# Editing a minibinder against a DUF2251 domain-containing protein

The target is a DUF2251 domain-containing protein from the Rhizobium/Agrobacterium group, possibly a single domain of it. Its site combines strands and loops, with aromatic and aliphatic side chains set among charged ones.

Target sequence: MQNAEPLLTSISDPDSGCSVLFEDNGHVAYAYLLAADGEIIGDVWLYNVGEPPAEPAWHDKEEMPFANPREFVREDLAFEFAKQPSDIVVLWKTHEQYGPMARIYLHSRLFGILSPGAKPGWSLLAAKNGPLARKLTSNFEELPAQT

Starting minibinder, 94 residues: HNMTPDELRLMVALHRLAVFLKHGFQEGLIKDLPLTFRLTPDEPIEVNEIRYDEDDGTTVIDVVLEDEDGEREALELIVDEGNNVRVEPGELPQ

Here is the predicted structure of the unmutated complex.
């Protein structure tokens, strides 16, 4: 059982002025796409720290309501939580038509994708599309980051 | 204008809560108000009302949060169809 400290880190794209804000608050991990002016223009759930709840915790004051319920969580992948900023790498791709796209890697595995106006983004651990994350499809996996 | 880490945490927490509550409200999952959530273990936020504004196409969420000095602040979280969140001053409940 891990007693992880909260982690908050920001990774900027100097070309667009956008940044990704990653937060693991000890209960859930999310990533946010920030415009140059600080406006949140995308967001995505990445993982629960604990056991997925069976349903959203609308009535339990002791729980944060942001955990993705079990129905939406892939449980067939082993992974490690982020423990330090270097565990998170963001590779930026610029679409001709849609602007920046942030590919978010956790421990060198593609875990999420954010794009302006895509709310929610796509998450490796999403078992199906939901309000907190969309399922990361093979089309995105076929576009690996180039150096 | 740089935000502190605590300001960033609050901003993203309010954004996430607003989107989450819009979804719960639209799906009929929210039965009774008020509800209290934790933005962090030590920072409760009370949700007093959720309504849909048909003229603007937005979901409006009235919340009250308490700062470190014990002072209460009322906010409105306004969420549009694209899940863009705007934060406005609100009125404290009686």
């Amino acid at each position: 059982m891990q007693n992880a400290e909260p982690l908050l880190t920001s990774i900027s794209d100097p070309d667009s002025g956008c940044s990704v804000l990653f937060e693991d608050n000890g209960h859930v991990a999310y990533a946010y796409l920030l415009a140059a002016d600080g406006e949140i223009i995308g967001d995505v759930w990445l993982y629960n720290v604990g056991e997925p709840p069976a349903e959203p915790a609308w009535h339990d004051k002791e729980e944060m309501p942001f955990a993705n319920p079990r129905e939406f969580v892939r449980e067939d992948l082993a992974f490690e939580f982020a423990k330090q900023p270097s565990d998170i790498v963001v590779l930026w791709k610029t679409h001709e038509q849609y602007g920046p796209m942030a590919r978010i890697y956790l421990h060198s595995r593609l875990f999420g994708i954010l794009s302006p106006g895509a709310k929610p983004g796509w998450s490796l651990l999403a078992a199906k599309n939901g309000p907190l994350a969309r399922k990361l499809t093979s089309n995105f996996e076929e576009l690996p980051a180039q150096t | 204008h740089n935000m502190t880490p605590d300001e960033l945490r609050l901003m993203v927490a309010l954004h996430r809560l607003a989107v989450f509550l819009k979804h719960g409200f639209q799906e009929g999952l929210i039965k009774d108000l008020p509800l209290t959530f934790r933005l962090t273990p030590d920072e409760p936020i009370e949700v007093n009302e959720i309504r849909y504004d048909e003229d603007d196409g937005t979901t409006v969420i009235d919340v009250v949060l308490e700062d470190e000095d014990g002072e209460r602040e009322a906010l409105e979280l306004i969420v549009d169809e694209g899940n863009n969140v705007r934060v406005e001053p609100g009125e404290l409940p009686q």

All structures and binding outcomes here come from computation, not experiment. Each round edits the current lead, the best design so far.

At the start, the binder's first helix lies against target residues including Tyr30, Tyr32, Ile40, Trp58 and Phe66. Its first strand meets target Lys61 and Pro65, and its fifth reaches target Lys119.

## Round 1: Gly24Leu

Predicted affinity following Gly24Leu drops sharply relative to the starting design. Binder Gly24, in the first helix, only grazes target Trp58, and with leucine there the complex cannot be modelled reliably. Glycine has no side chain, so leucine may need room that is not available.

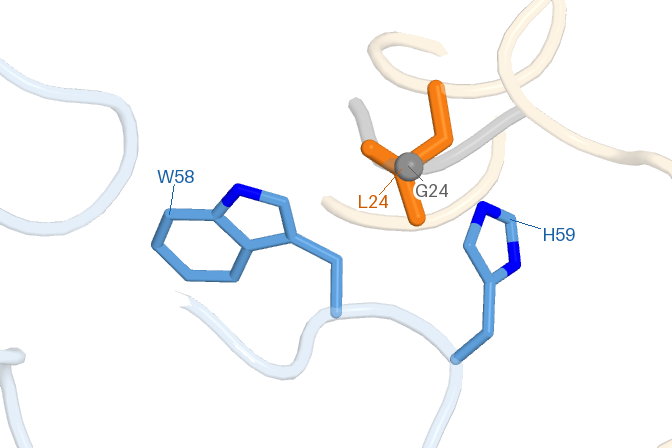
Gly24Leu beside target Trp58 and His59, with the old side chain in gray, the new one in orange and target residues in blue. Dashes in these pictures mark polar contacts in a single prediction; the text follows the consensus of the predictions, so the two can differ.

## Round 2: Phe20Pro

Given Phe20Pro, the variant is expected to fall short of the current lead in binding. Binder Phe20 rests against target Trp58, while proline also reaches Pro65, Phe66 and Leu132, and further contacts appear elsewhere. Proline lacks the backbone NH used in helical hydrogen bonds, so strain in the first helix may outweigh the added packing.

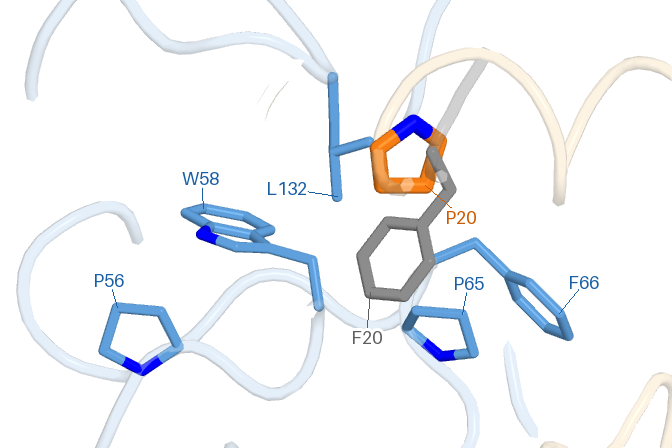
Phe20Pro with target Trp58, Pro65, Phe66 and Leu132.

## Round 3: Ala13Ile

The Ala13Ile variant, modelled with the target, is seemingly a much weaker binder. Binder Ala13 has no consistent target contact, yet isoleucine leaves the design without a dependable placement. A bulky, beta-branched residue may disturb the first helix or its packing within the binder.

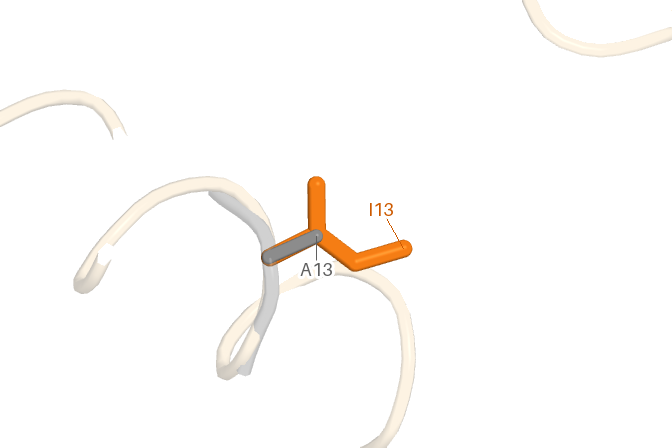
Ala13Ile, with no target residue near enough to draw.

## Round 4: Asn84Asp

Predicted affinity following Asn84Asp is roughly maintained, and the edit is not kept. In the binder's fifth strand, a hydrogen bond to target Lys119 becomes a salt bridge. That gain may be offset because the new negative charge sits near target Glu39, and binder Asn83 loses its contacts with target Lys119.

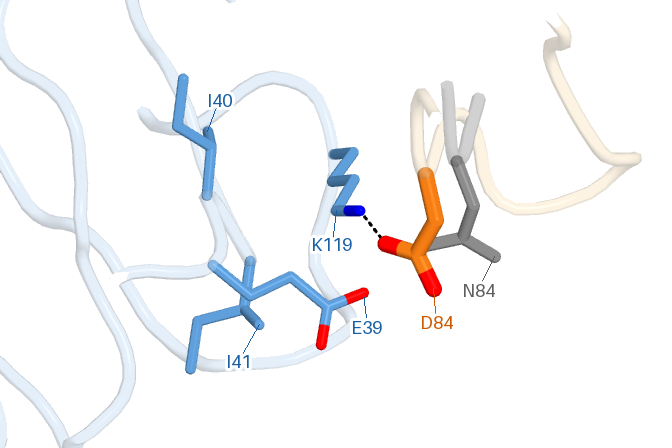
Asn84Asp with target Glu39, Ile40, Ile41 and Lys119.

## Round 5: Gly24His

Given Gly24His, the variant is expected to bind far less well than the current lead. Glycine's faint contact with target Trp58 gives way to an uncertain binding arrangement. Histidine and leucine differ chemically but fare alike, which suggests that bulk is the problem.

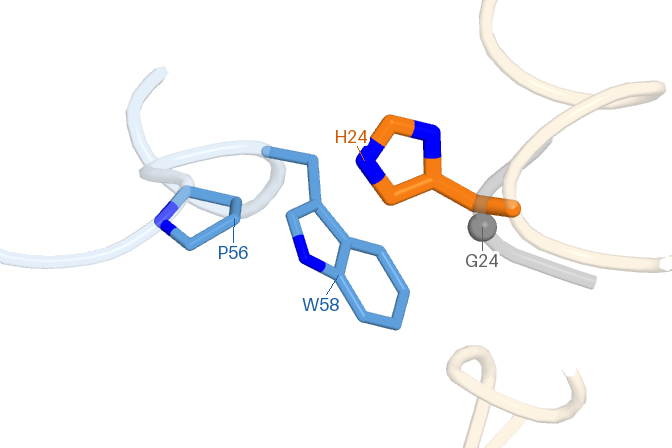
Gly24His near target Pro56 and Trp58.

## Round 6: Arg16Glu

Modelled with the target, the Arg16Glu variant appears to bind much more weakly. Arg16, in the binder's first helix, lies against target Tyr30 and Phe66, whereas glutamate yields no trustworthy complex. A shorter, negative side chain probably suits this aromatic patch poorly, especially with target Asp43 nearby.

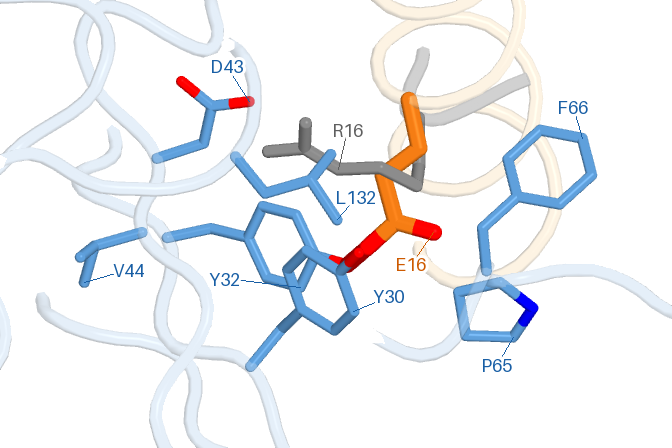
Arg16Glu among target Tyr30, Tyr32, Asp43 and Phe66.

## Round 7: Leu39Gln

Computed affinity following Leu39Gln stays about level, so the starting design remains the current lead. Either side chain in this first-strand position only brushes target Met64. Binder Asn83 again lets go of target Lys119, with no evident net cost.

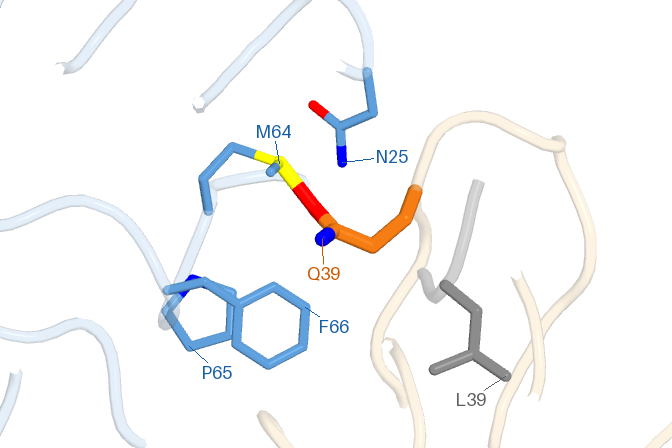
Leu39Gln near target Asn25, Met64, Pro65 and Phe66, with the old binder laid onto the new pose.

## Round 8: Leu29Lys

Given Leu29Lys, the variant is expected to surpass the current lead in binding, and the edit is carried forward. This binder loop residue touches target Trp58 before and after. Lysine can lay its carbon chain along the ring while keeping its charge in water.

Elsewhere, binder Gly82 replaces Asn83 in making a backbone hydrogen bond to target Lys119. These contacts do not clearly explain the gain.

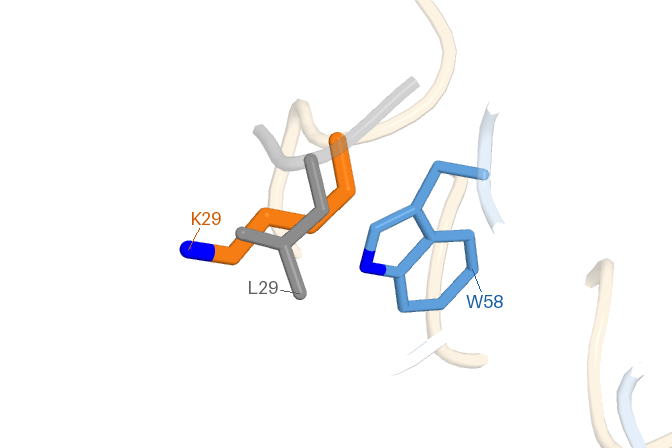
Leu29Lys beside target Trp58.

## Round 9: Met11Lys

The modelled Met11Lys variant is seemingly a weaker binder than the current lead, which now carries Lys29. Lysine keeps this first-helix position against target Ile40, but binder Leu8 parts from target Leu8, and binder Gly82 from target Lys119. Uncharged methionine is plausibly the better neighbour for a hydrophobic isoleucine.

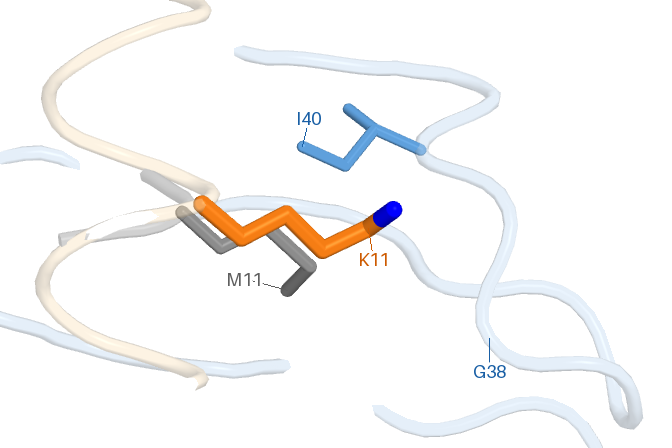
Met11Lys with target Gly38 and Ile40.

## Round 10: Arg9Tyr

Predicted affinity following Arg9Tyr falls far below that of the current lead. Arg9, early in the binder's first helix, leans on target Leu8, while tyrosine merely skims target Glu23. Binder Leu8 also loses target Leu8. The rigid ring may unseat this end of the helix, and a new contact between binder Phe20 and target Phe66 does not compensate.

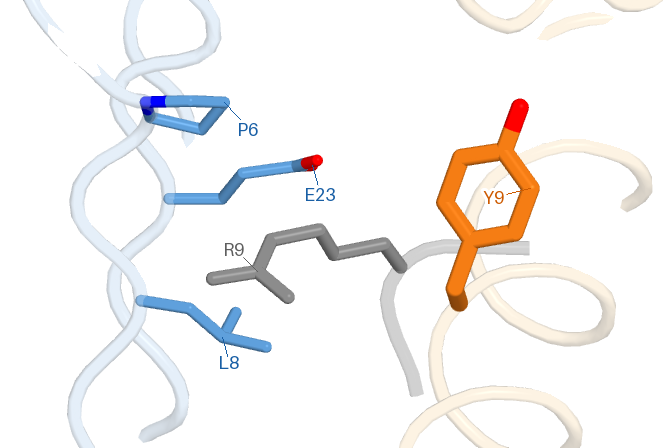
Arg9Tyr near target Pro6, Leu8 and Glu23.

## Round 11: Thr36Val

Given Thr36Val, the variant is expected to trail the current lead in binding. Thr36, in the binder's first strand, lightly touches target Asp60 and Lys61, and valine grazes only Lys61. Binder Leu39 gains target Phe66, while binder Gly82 loses target Lys119. Since the two side chains are similar in shape, the hydroxyl may be what suits this charged loop.

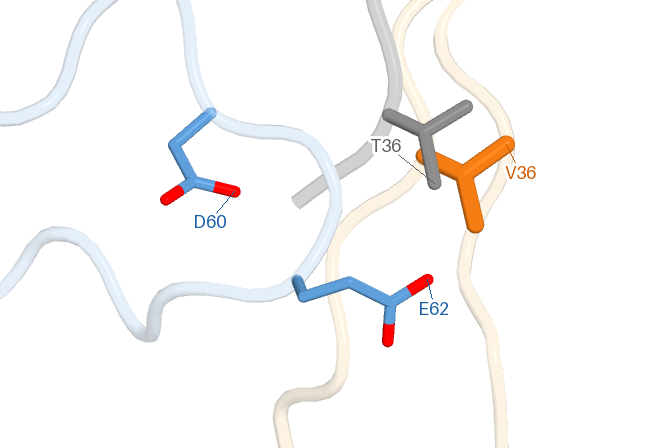
Thr36Val near target Asp60 and Glu62.

## Round 12: Pro5Thr

In the modelled complex, the Pro5Thr variant looks like a weaker binder. Both residues make only glancing contact with target Leu8, and binder Phe20 gains target Phe66, so the contacts leave the decline unexplained. Proline may help set the start of the first helix.

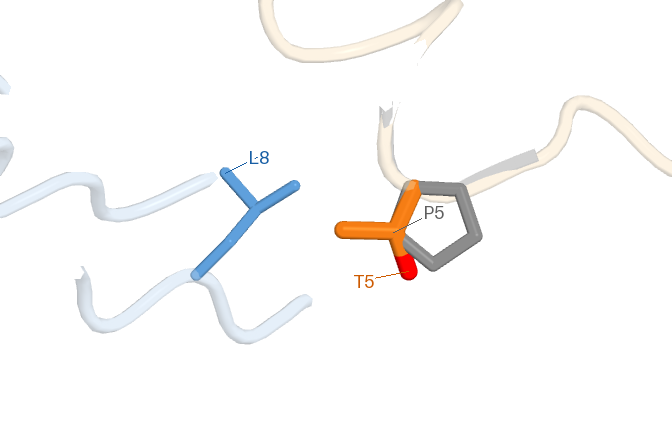
Pro5Thr beside target Leu8.

## Round 13: Arg16Tyr

Computed affinity following Arg16Tyr decreases steeply. In the current lead, binder Arg16 forms a salt bridge with target Glu23, hydrogen-bonds to Tyr32 and nestles among Tyr30, Tyr32 and Phe66. With tyrosine, no reliable complex emerges. Together with Arg16Glu, this suggests that the site needs arginine's combination of reach and positive charge.

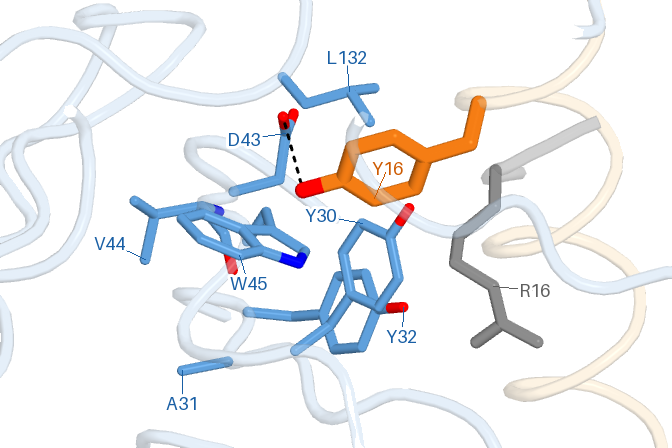
Arg16Tyr among target Tyr30, Tyr32, Asp43 and Trp45.

## Round 14: Phe20Thr

Given Phe20Thr, the variant is expected to bind better than the current lead, and the edit is kept alongside Leu29Lys. Binder Phe20 contacts target Pro56, Trp58 and Pro65, whereas threonine sits against Trp58 and Phe66. Binder Leu21 now meets target Trp58 as Lys29 leaves it, and binder Arg16 loses its packing against target Tyr32.

A smaller side chain may let the helix settle against the target's rings. Proline is also small, but threonine retains the backbone NH, which could explain their opposite outcomes.

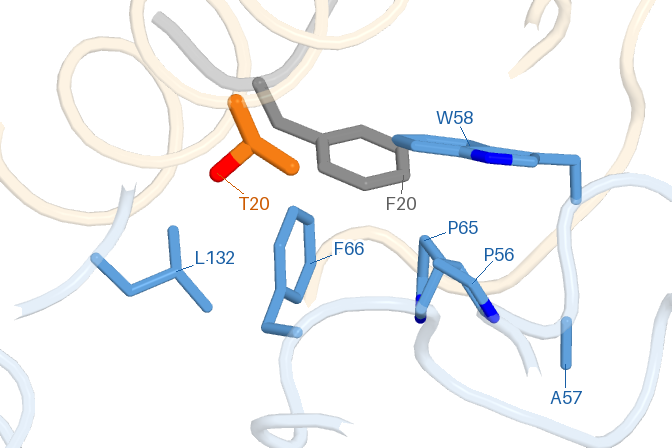
Phe20Thr with target Pro56, Trp58, Pro65 and Phe66.

## Round 15: Phe37Tyr

The Phe37Tyr variant, as modelled, seems to bind more weakly than the current lead. Phe37, in the binder's first strand, lies against target Trp58 and Pro65. Tyrosine instead hydrogen-bonds to the Trp58 backbone and touches target Met64.

Binder Arg38 loses its backbone pairing with target Glu63, and binder Pro41 loses target Met64. Accommodating the hydroxyl may shift the strand, at a cost that new contacts from binder Thr20 and Lys29 do not repay.

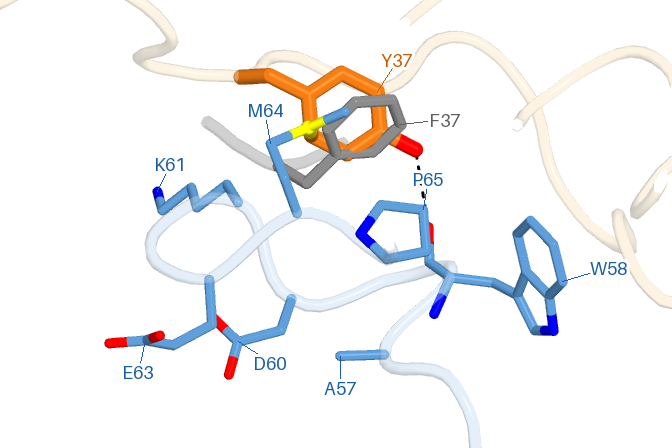
Phe37Tyr with target Trp58, Glu63, Met64 and Pro65.

## Round 16: Phe37Ile

Predicted affinity following Phe37Ile is about unchanged, and the current lead stands. Isoleucine preserves the packing against target Trp58 and Pro65, although binder Leu35 loses target His59. Hydrophobic contact appears to matter more here than an aromatic ring.

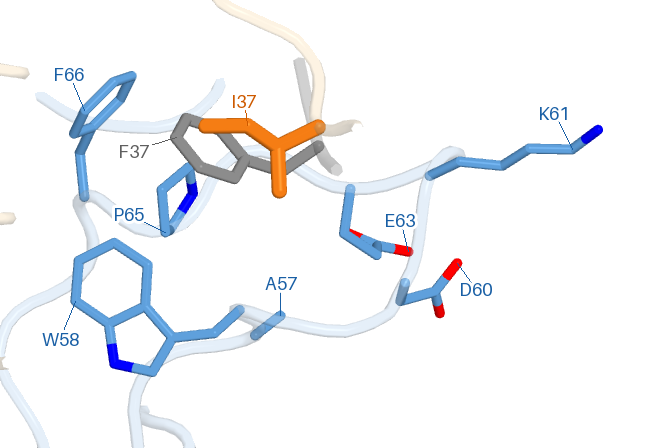
Phe37Ile with target Trp58, Pro65 and Phe66.

## Leu29Lys + Phe20Thr

The best design overall carries Leu29Lys + Phe20Thr. It is predicted to bind far better than the starting design, and its interface is modelled with confidence.

Final sequence: HNMTPDELRLMVALHRLAVTLKHGFQEGKIKDLPLTFRLTPDEPIEVNEIRYDEDDGTTVIDVVLEDEDGEREALELIVDEGNNVRVEPGELPQ

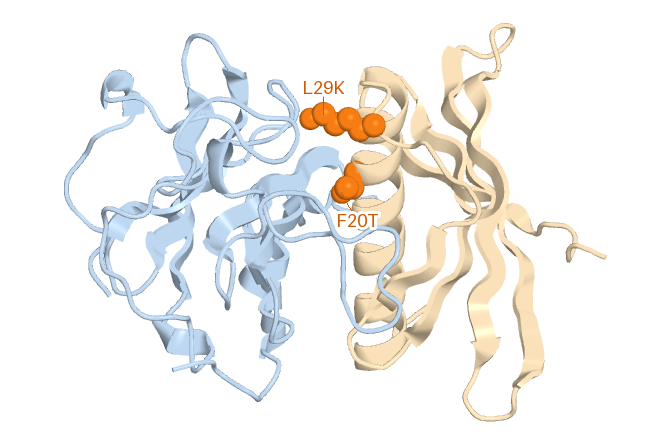
The whole final complex, with the target in pale blue, the binder in pale orange and the Leu29Lys + Phe20Thr side chains as orange spheres.

## What the target wants from a binder

The predictions favor a helix anchored by arginine at binder position 16, paired with target Glu23 and flanked by the target's Tyr30, Tyr32 and Phe66. They also favor binder Arg9 against target Leu8 and an uncharged Met11 against target Ile40. Binder His15 hydrogen-bonds to target Asp43, though no edit tests it.

Around target Trp58, the models prefer compact threonine at binder position 20 and a nonpolar phenylalanine or isoleucine at 37. They favor keeping binder Thr36 and the backbone pairing of binder Arg38 with target Glu63. Lysine is preferred to leucine at 29, although it no longer packs against the target in the final design.

The predictions argue against added bulk at binder positions 13 and 24, glutamate or tyrosine at 16, tyrosine at 9 or 37, lysine at 11, proline at 20 and threonine at 5. Sparse contact does not make a position free to change: binder Leu39 tolerates glutamine, but the edits at Ala13 and Gly24 are among the most damaging to predicted binding.